Shaping a minibinder against Rhizobium adenosylmethionine decarboxylase

The target, adenosylmethionine decarboxylase from Rhizobium: MDMWDAENTGNAEAIEAAVAQAVHDCRATMLESSYRKYSEDGGVTGFAILAESHICVNTWHEERMVAIDVFFCGSLDPYASITALRDVFRPSRIDISEHKRLLGTRITHPNIVEAL

The starting binder, 75 residues long: PSASEIRRAKALAESVAEKMESIFKNTDDPGEAGRLFSEAFNELHEAIEEQGLETRVVQEFAVEALKERGVLKQN

Here is the predicted structure of the unmutated complex.
């Protein structure tokens, strides 16, 4: 999930709260999360470990860009996470890539895949 | 879960915890760190599937291992 012209890209507390809401909206169980801000003008990098899945978040603050990897196992719907994440970042554009796997559905961002 | 399944789940949890601890300590670029975290979790979930383990069991051990290594805050 890629976002452009995003807000709150340097706000680790707002990002953490939005991920927690996204987890609740997906009816998933949060085990733990960790978020790290690299500088006053830097982005936030974080992850959430869920009982059966994970979420990884990267932001580039000066670029106003967000990359989110949402992986959900079983019958959970990762698309339910979009509302809370869109509400905190308020992007002008969202690109969503879906990858289906044997055990779950992964949402990823094509820009990071191309850069790797 | 059997004793063999528990041993394999703990081994996977320790492996990912060690990798994430190394990323946390050694990577100062947020884009690179985030990419490495995502890759580590994706590799973990692939290994869980390949070994026929229960995801929740492995994830719970992983949280405990990450807390012991200082990557996650202990309560």
């Amino acid at each position: 999930m890629d976002m452009w012209d995003a807000e709150n890209t340097g706000n680790a507390e707002a990002i953490e709260a939005a991920v927690a809401q996204a987890v609740h909206d997906c009816r998933a169980t949060m085990l733990e999360s960790s978020y790290r801000k690299y500088s006053e003008d830097g982005g936030v990098t974080g992850f959430a470990i869920l009982a059966e899945s994970h979420i990884c978040v990267n932001t580039w603050h000066e670029e106003r860009m967000v990359a989110i990897d949402v992986f959900f196992c079983g019958s959970l719907d990762p698309y339910a996470s979009i509302t809370a994440l869109r509400d905190v970042f308020r992007p002008s554009r969202i690109d969503i890539s879906e990858h289906k796997r044997l055990l779950g559905t992964r949402i990823t961002h094509p820009n990071i895949v191309e850069a790797l | 879960p059997s004793a063999s399944e528990i041993r394999r789940a703990k081994a996977l949890a320790e492996s990912v915890a060690e990798k994430m601890e190394s990323i946390f300590k050694n990577t100062d670029d947020p884009g690179e760190a985030g990419r490495l975290f995502s890759e580590a979790f994706n590799e973990l979930h692939e290994a869980i599937e390949e070994q026929g383990l229960e995801t929740r069991v492995v994830q719970e051990f992983a949280v405990e291992a990450l807390k012991e290594r200082g990557v996650l805050k202990q309560n």

The site consists mostly of the target's strands. Target F47, I49 and C56 offer nonpolar surface, H54 offers hydrogen bonds, and E32, D69 and R101 supply charges. The binder meets this surface mainly through the second and third of its three helices, and also reaches the target loop from A51 to S53.

All structures and outcomes here are computed, and none has been confirmed by experiment. Each mutant is made from, and compared with, the parent sequence, meaning the best design up to that point.

1. V63L lengthens a helix 3 side chain that rests against target L31, E32 and I49. The computed result for V63L is weaker binding to the target, so the parent sequence stays. Leucine touches only E32, and binder F24 loses its backbone hydrogen bond to target R36. Valine's compact, branched shape probably fits this spot better.

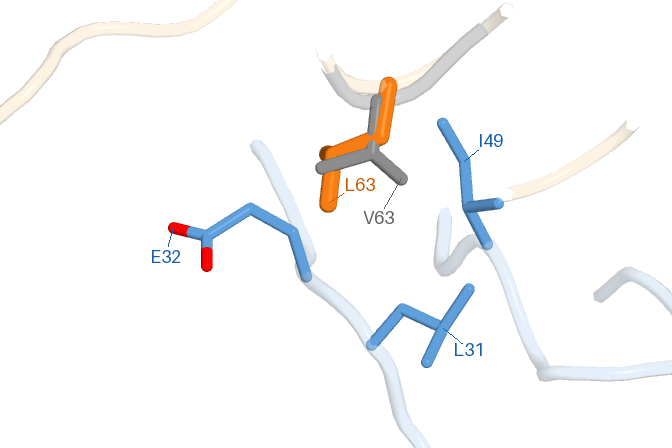
V63L beside target L31, E32 and I49, with the old side chain in gray, the new one in orange and target residues in blue. Dashes in these pictures mark polar contacts in a single prediction; the text goes by what most predictions agree on, which may be fewer bonds.

2. S38Y replaces a helix 2 serine that touches target C56 and hydrogen-bonds to D69, while L66Q replaces a helix 3 leucine that grazes target I49. In silico, this mutant's predicted affinity declines, and it is dropped. Y38 lies against target D69 without the hydrogen bond, Q66 meets target F47, and binder P30 loses its backbone bond to target T45. Tyrosine may be too bulky here, though either change could be responsible.

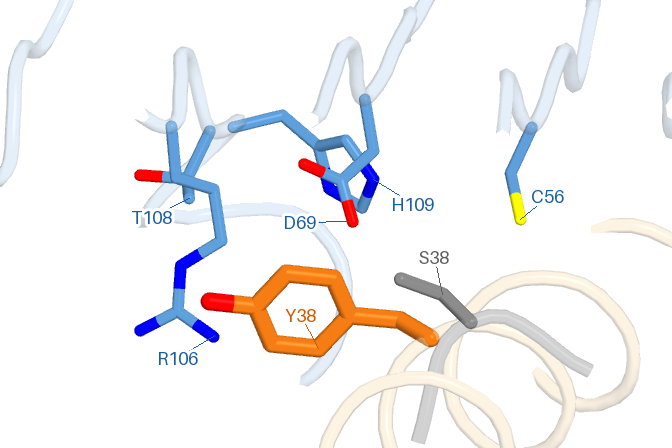
S38Y among target C56, D69, R106 and H109.

3. P30K, A33F and R35M in helix 2 come with L72Y in the terminal loop. P30 contacts target Y38 and T45, A33 brushes the same pair, R35 grazes target N58, and L72 sits on target E32 and F47. The predicted binding call is a loss, and none is kept. K30 gains a salt bridge to target D41 and Y72 a hydrogen bond to target E32, but binder M20, F37 and S38 each give up some original packing. The new contacts may come at the expense of the existing fit.

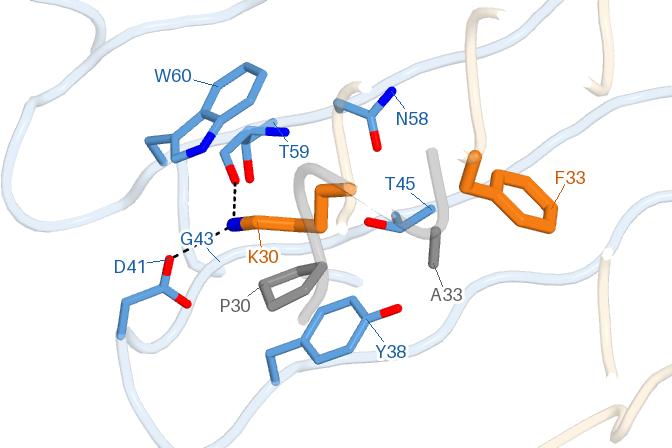
P30K and A33F near target Y38, D41, T45, N58 and W60.

4. P30G removes the proline ring that leans on target Y38, at a residue whose backbone hydrogen-bonds to target T45. The prediction is that P30G may render the binder more potent at binding, and this mutant becomes the parent sequence. Glycine keeps the backbone bond and loses the Y38 contact. The contacts do not explain the gain; perhaps a freer backbone lets helix 2 settle better.

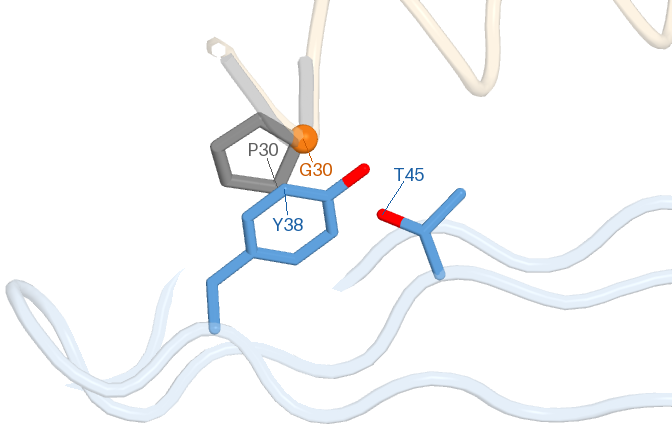
P30G next to target Y38 and T45.

5. F41L shrinks a helix 2 residue that lies across target F47, I49, H54 and C56. Basically, F41L leaves predicted binding about where it was, and the parent sequence keeps F41. Leucine retains only the H54 contact, which suggests that the aromatic ring is dispensable despite its broad reach.

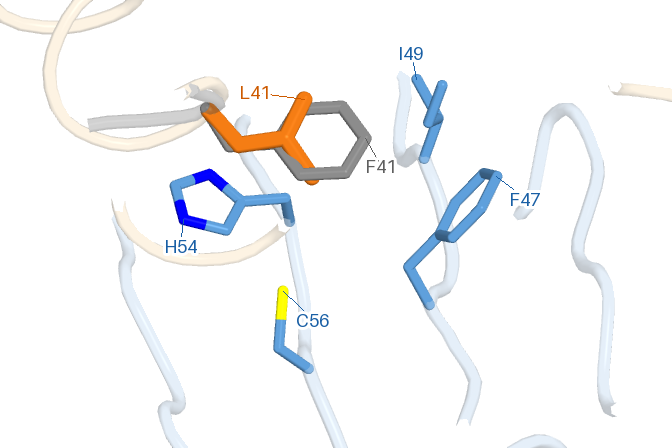
F41L facing target F47, I49, H54 and C56.

6. L72Y, now alone, alters the loop leucine resting on target E32 and F47. Under this mutant, interaction with the target is predicted to be strongly disfavoured, so leucine stays. Tyrosine adds contact with target S34, but binder K67 loses its packing and salt bridge with target E32. The larger ring may crowd that charge pair apart.

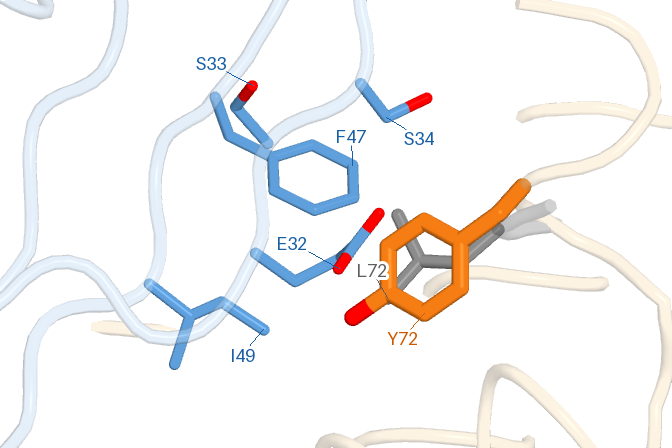
L72Y alongside target E32, S34 and F47.

7. D28K changes a loop residue that grazes target Y38, while H45N, E46A and E49A change helix 2. On the target, H45 contacts S53, H54 and F71, E46 pairs with R101, and E49 touches L102 and L103. Computed binding is essentially unaltered, and the parent sequence stands. N45 hydrogen-bonds to target S53 and H54, A46 loses the salt bridge, and A49 still touches target L103. Either that bridge matters little or the other changes offset its loss.

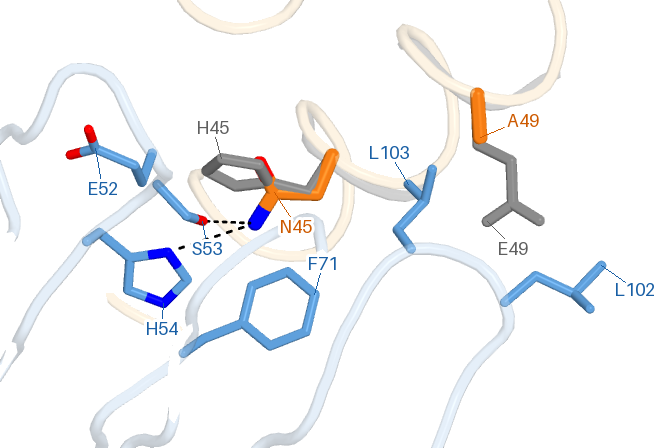
H45N and E49A with target S53, H54, F71, L102 and L103.

8. G31K, S38M, E49F and K67M come together. G31 lightly touches target T45, N58 and W60, S38 bonds to target D69, E49 meets target L102 and L103, and K67 pairs with target E32. In silico, predicted affinity falls below that of the parent sequence, which is retained. K31 forms a salt bridge with target E63, but the methionines give up the D69 hydrogen bond and the E32 salt bridge. Those polar losses plausibly outweigh the addition.

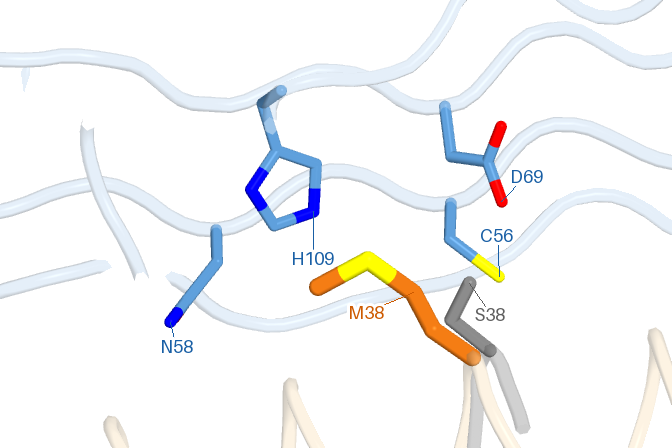
S38M beside target C56, N58, D69 and H109.

9. N42Y, T55Y, Q59V and L72W span much of the interface. N42 hydrogen-bonds to target H54 and D69, T55 touches target E52, Q59 bonds to the backbone of target L50 and S53, and L72 covers target E32 and F47. The predicted binding call is a large loss, and all are discarded. The mutant cannot be placed reliably on the target, so its contacts offer no explanation. Tryptophan at 72 is one suspect, given how tyrosine fares there.

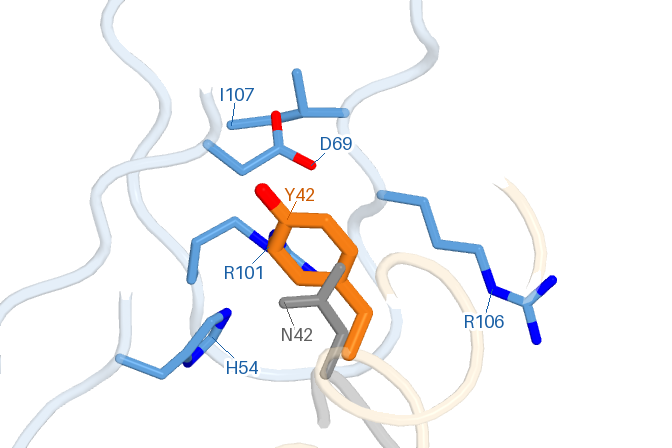
N42Y in the vicinity of target H54, D69, R101 and R106.

10. G34F adds a large side chain to helix 2, where glycine hardly reaches target T45 and N58. As modelled, G34F may make the binder more potent at binding, and it enters the parent sequence. The ring lies against target C56, V57, N58, A67, I68, D69 and H109. It probably fills vacant space over the strands, burying enough surface to outweigh the loss of binder N42's bond to target D69 and binder S38's contact with target C56.

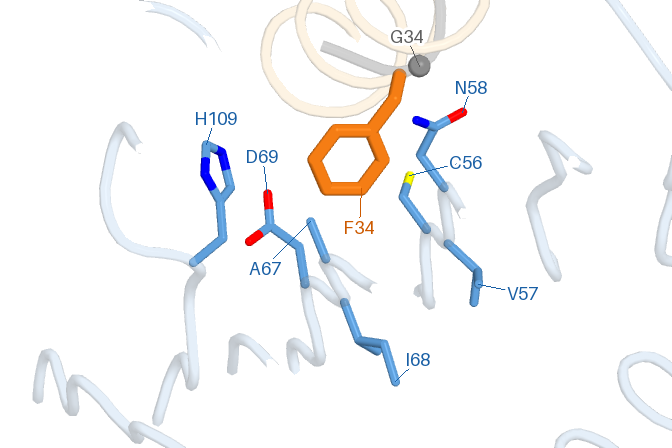
G34F with target C56, V57, N58, A67, I68, D69 and H109.

11. E46Q and K67H alter the residues that form salt bridges with target R101 and E32, respectively. Basically, the pair pushes predicted binding downward and is not kept. Q46 has no lasting contact, and H67 only skims E32. Since mutant 7 tolerates losing the R101 bridge, K67H is the likelier cause, although it is not tested alone.

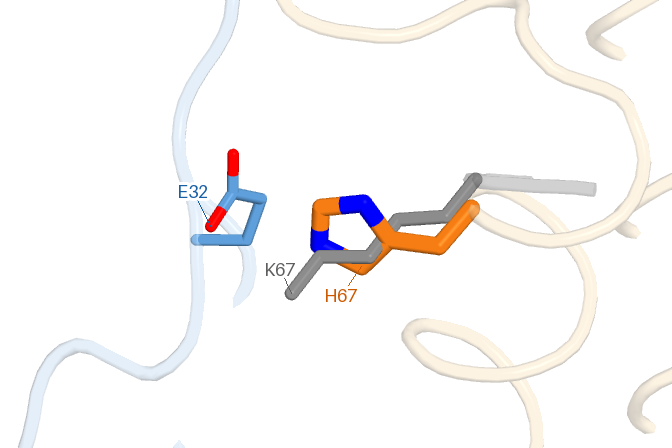
K67H opposite target E32.

12. L72F puts a ring with no hydroxyl in place of the leucine on target E32 and F47. Under L72F, interaction with the target is expected to be disfavoured, and leucine again stays. Phenylalanine keeps both contacts and adds target S33 and S34, so lost contacts cannot explain the decline. Together with L72Y, this suggests that a rigid aromatic ring suits the spot less well than leucine.

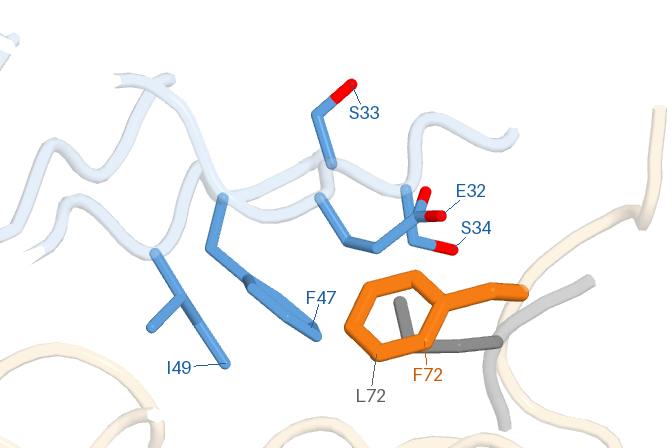
L72F near target E32, S33, S34 and F47.

13. A33V and F41K in helix 2 accompany R56K and E60D in helix 3. A33 touches target Y38, F41 covers target F47, I49, H54 and C56, R56 bonds backbone to backbone with target A51, and E60 grazes target L31. The computed result is much weaker binding, leaving the parent sequence in place. No dependable bound arrangement emerges. Burying a lysine's charge at 41, where leucine is tolerated, is a plausible cause, but the other changes may contribute.

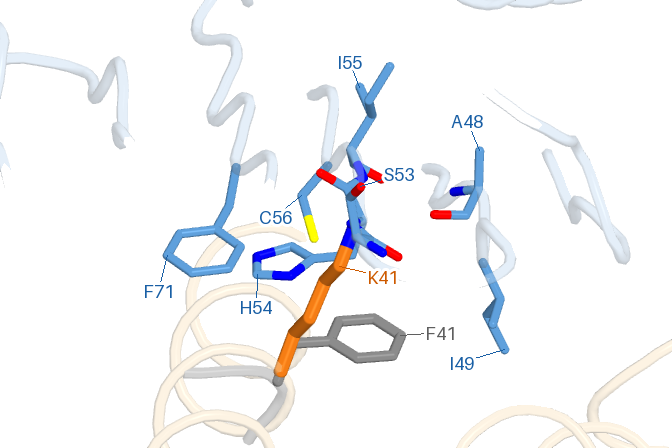
F41K, overlaid on the earlier design's pose, among target I49, H54, C56 and F71.

14. I23E changes a helix 1 residue with no persistent target contact, and V63S replaces the valine against target L31, E32 and I49. In silico, predicted affinity drops sharply, and the mutant is set aside. S63 still touches L31 and I49, but binder M20 leaves target F47 and binder R56 loses its backbone bond to target A51. Serine may cover the nonpolar patch poorly, or the glutamate may disturb the binder's own fold.

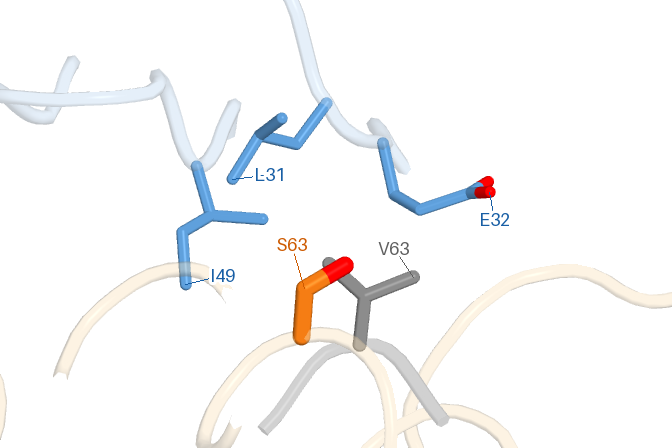
V63S against target L31, E32 and I49.

15. D28K returns at the loop position that skims target Y38, now with F37Y, where the helix 2 phenylalanine contacts target Y38, T45 and F47. The predicted binding call is a gain, and both join the parent sequence. K28 remains peripheral, Y37 keeps T45 and F47, and binder F24 trades packing against target R36 for a backbone hydrogen bond to it. A small repositioning may help, but neither change can be credited alone.

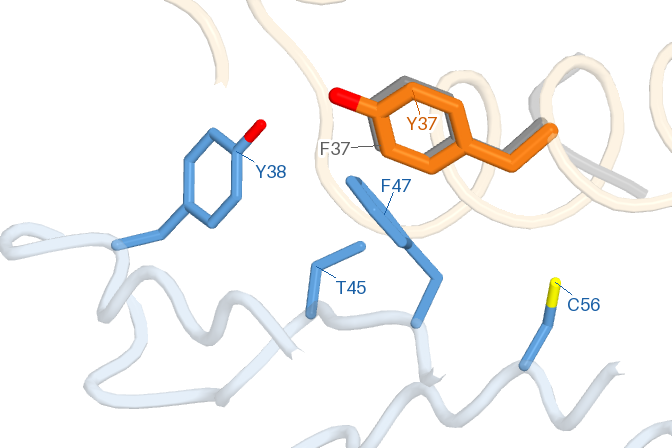
F37Y beside target Y38, T45, F47 and C56.

16. H45F replaces a histidine that touches target S53 and F71 and hydrogen-bonds to target H54, while V71F enlarges the binder's loop valine on target F47. By prediction, the pair may leave the binder less potent at binding, and neither is retained. Both rings maintain the packing, and F45 also reaches target E52, but the H54 hydrogen bond disappears. Position 45 probably prefers a polar group, though V71F could share the blame.

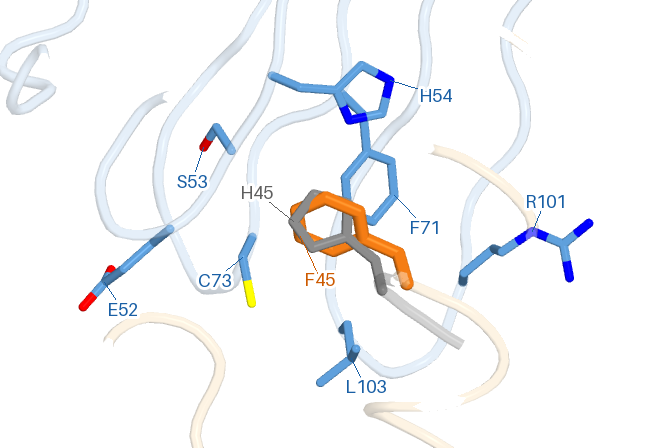
H45F among target E52, S53, H54 and F71.

17. F24Y alters the helix 1 residue whose backbone bonds to target R36, and K28F alters the loop residue skimming target Y38. Basically, predicted binding goes nowhere, so the parent sequence is unchanged. The same contacts persist, as one might expect when neither side chain does much at the interface.

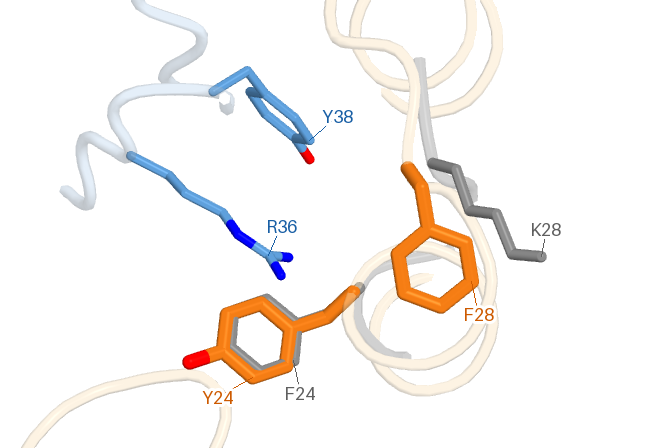
F24Y and K28F near target R36 and Y38.

18. F24H, F41L, H45D and Q59M involve all three helices. F24 bonds through its backbone to target R36, F41 covers the patch around target I49, H45 bonds to target H54, and Q59 touches target I49 and bonds to the backbone of L50 and S53. Under this mutant, interaction with the target is predicted to be favoured, and all four changes are kept. H24 preserves the backbone bond, L41 touches target I49 and H54, D45 hydrogen-bonds to target S53 and H54, and M59 lies along target I49, L50 and S53. Binder N42 also gains a bond to target H54. F41L alone is about neutral in an earlier parent sequence, so D45 and M59 are plausible contributors, but neither is isolated.

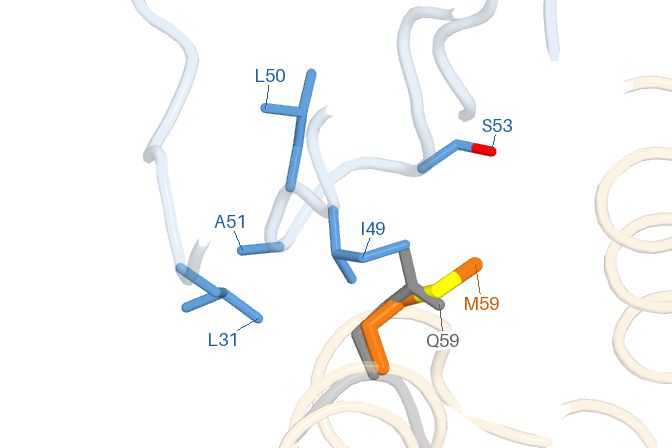
Q59M alongside target I49, L50, A51 and S53.

Mutant 18 is the best design overall, with a confidently modelled interface and far better predicted binding than the start. It carries F24H, D28K, P30G, G34F, F37Y, F41L, H45D and Q59M.

Its sequence: PSASEIRRAKALAESVAEKMESIHKNTKDGGEAFRLYSEALNELDEAIEEQGLETRVVMEFAVEALKERGVLKQN

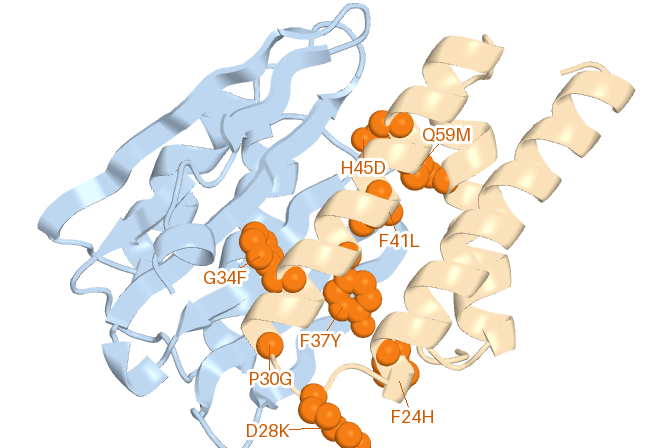
The whole final complex, with the target in pale blue, the binder in pale orange and side chains that differ from the start as orange spheres.

The predictions favour a binder whose helix 2 covers the target's strands with nonpolar surface. The clearest evidence, from single changes, supports phenylalanine at 34, over target C56, N58 and A67, and glycine at 30, beside target T45. Binder position 37 holds an aromatic ring against target F47, while 41 accepts leucine or phenylalanine. Near target E32, modest aliphatic side chains are preferred, namely valine at 63 and leucine at 72.

The remaining preferences rest on combined changes and are less certain. The predictions favour a small serine at 38 for target D69, a hydrogen-bonding residue such as aspartate at 45 for target S53 and H54, and lysine at 67 for target E32. Methionine at 59 appears to suit the surface along target I49 and L50.

They argue against aromatic rings at 72 and leucine at 63 and, more tentatively, against serine at 63, bulk at 38, lysine at 41 and phenylalanine at 45. On this target, added bulk is favoured where it appears to fill open space, and extra contacts alone do not guarantee better predicted binding.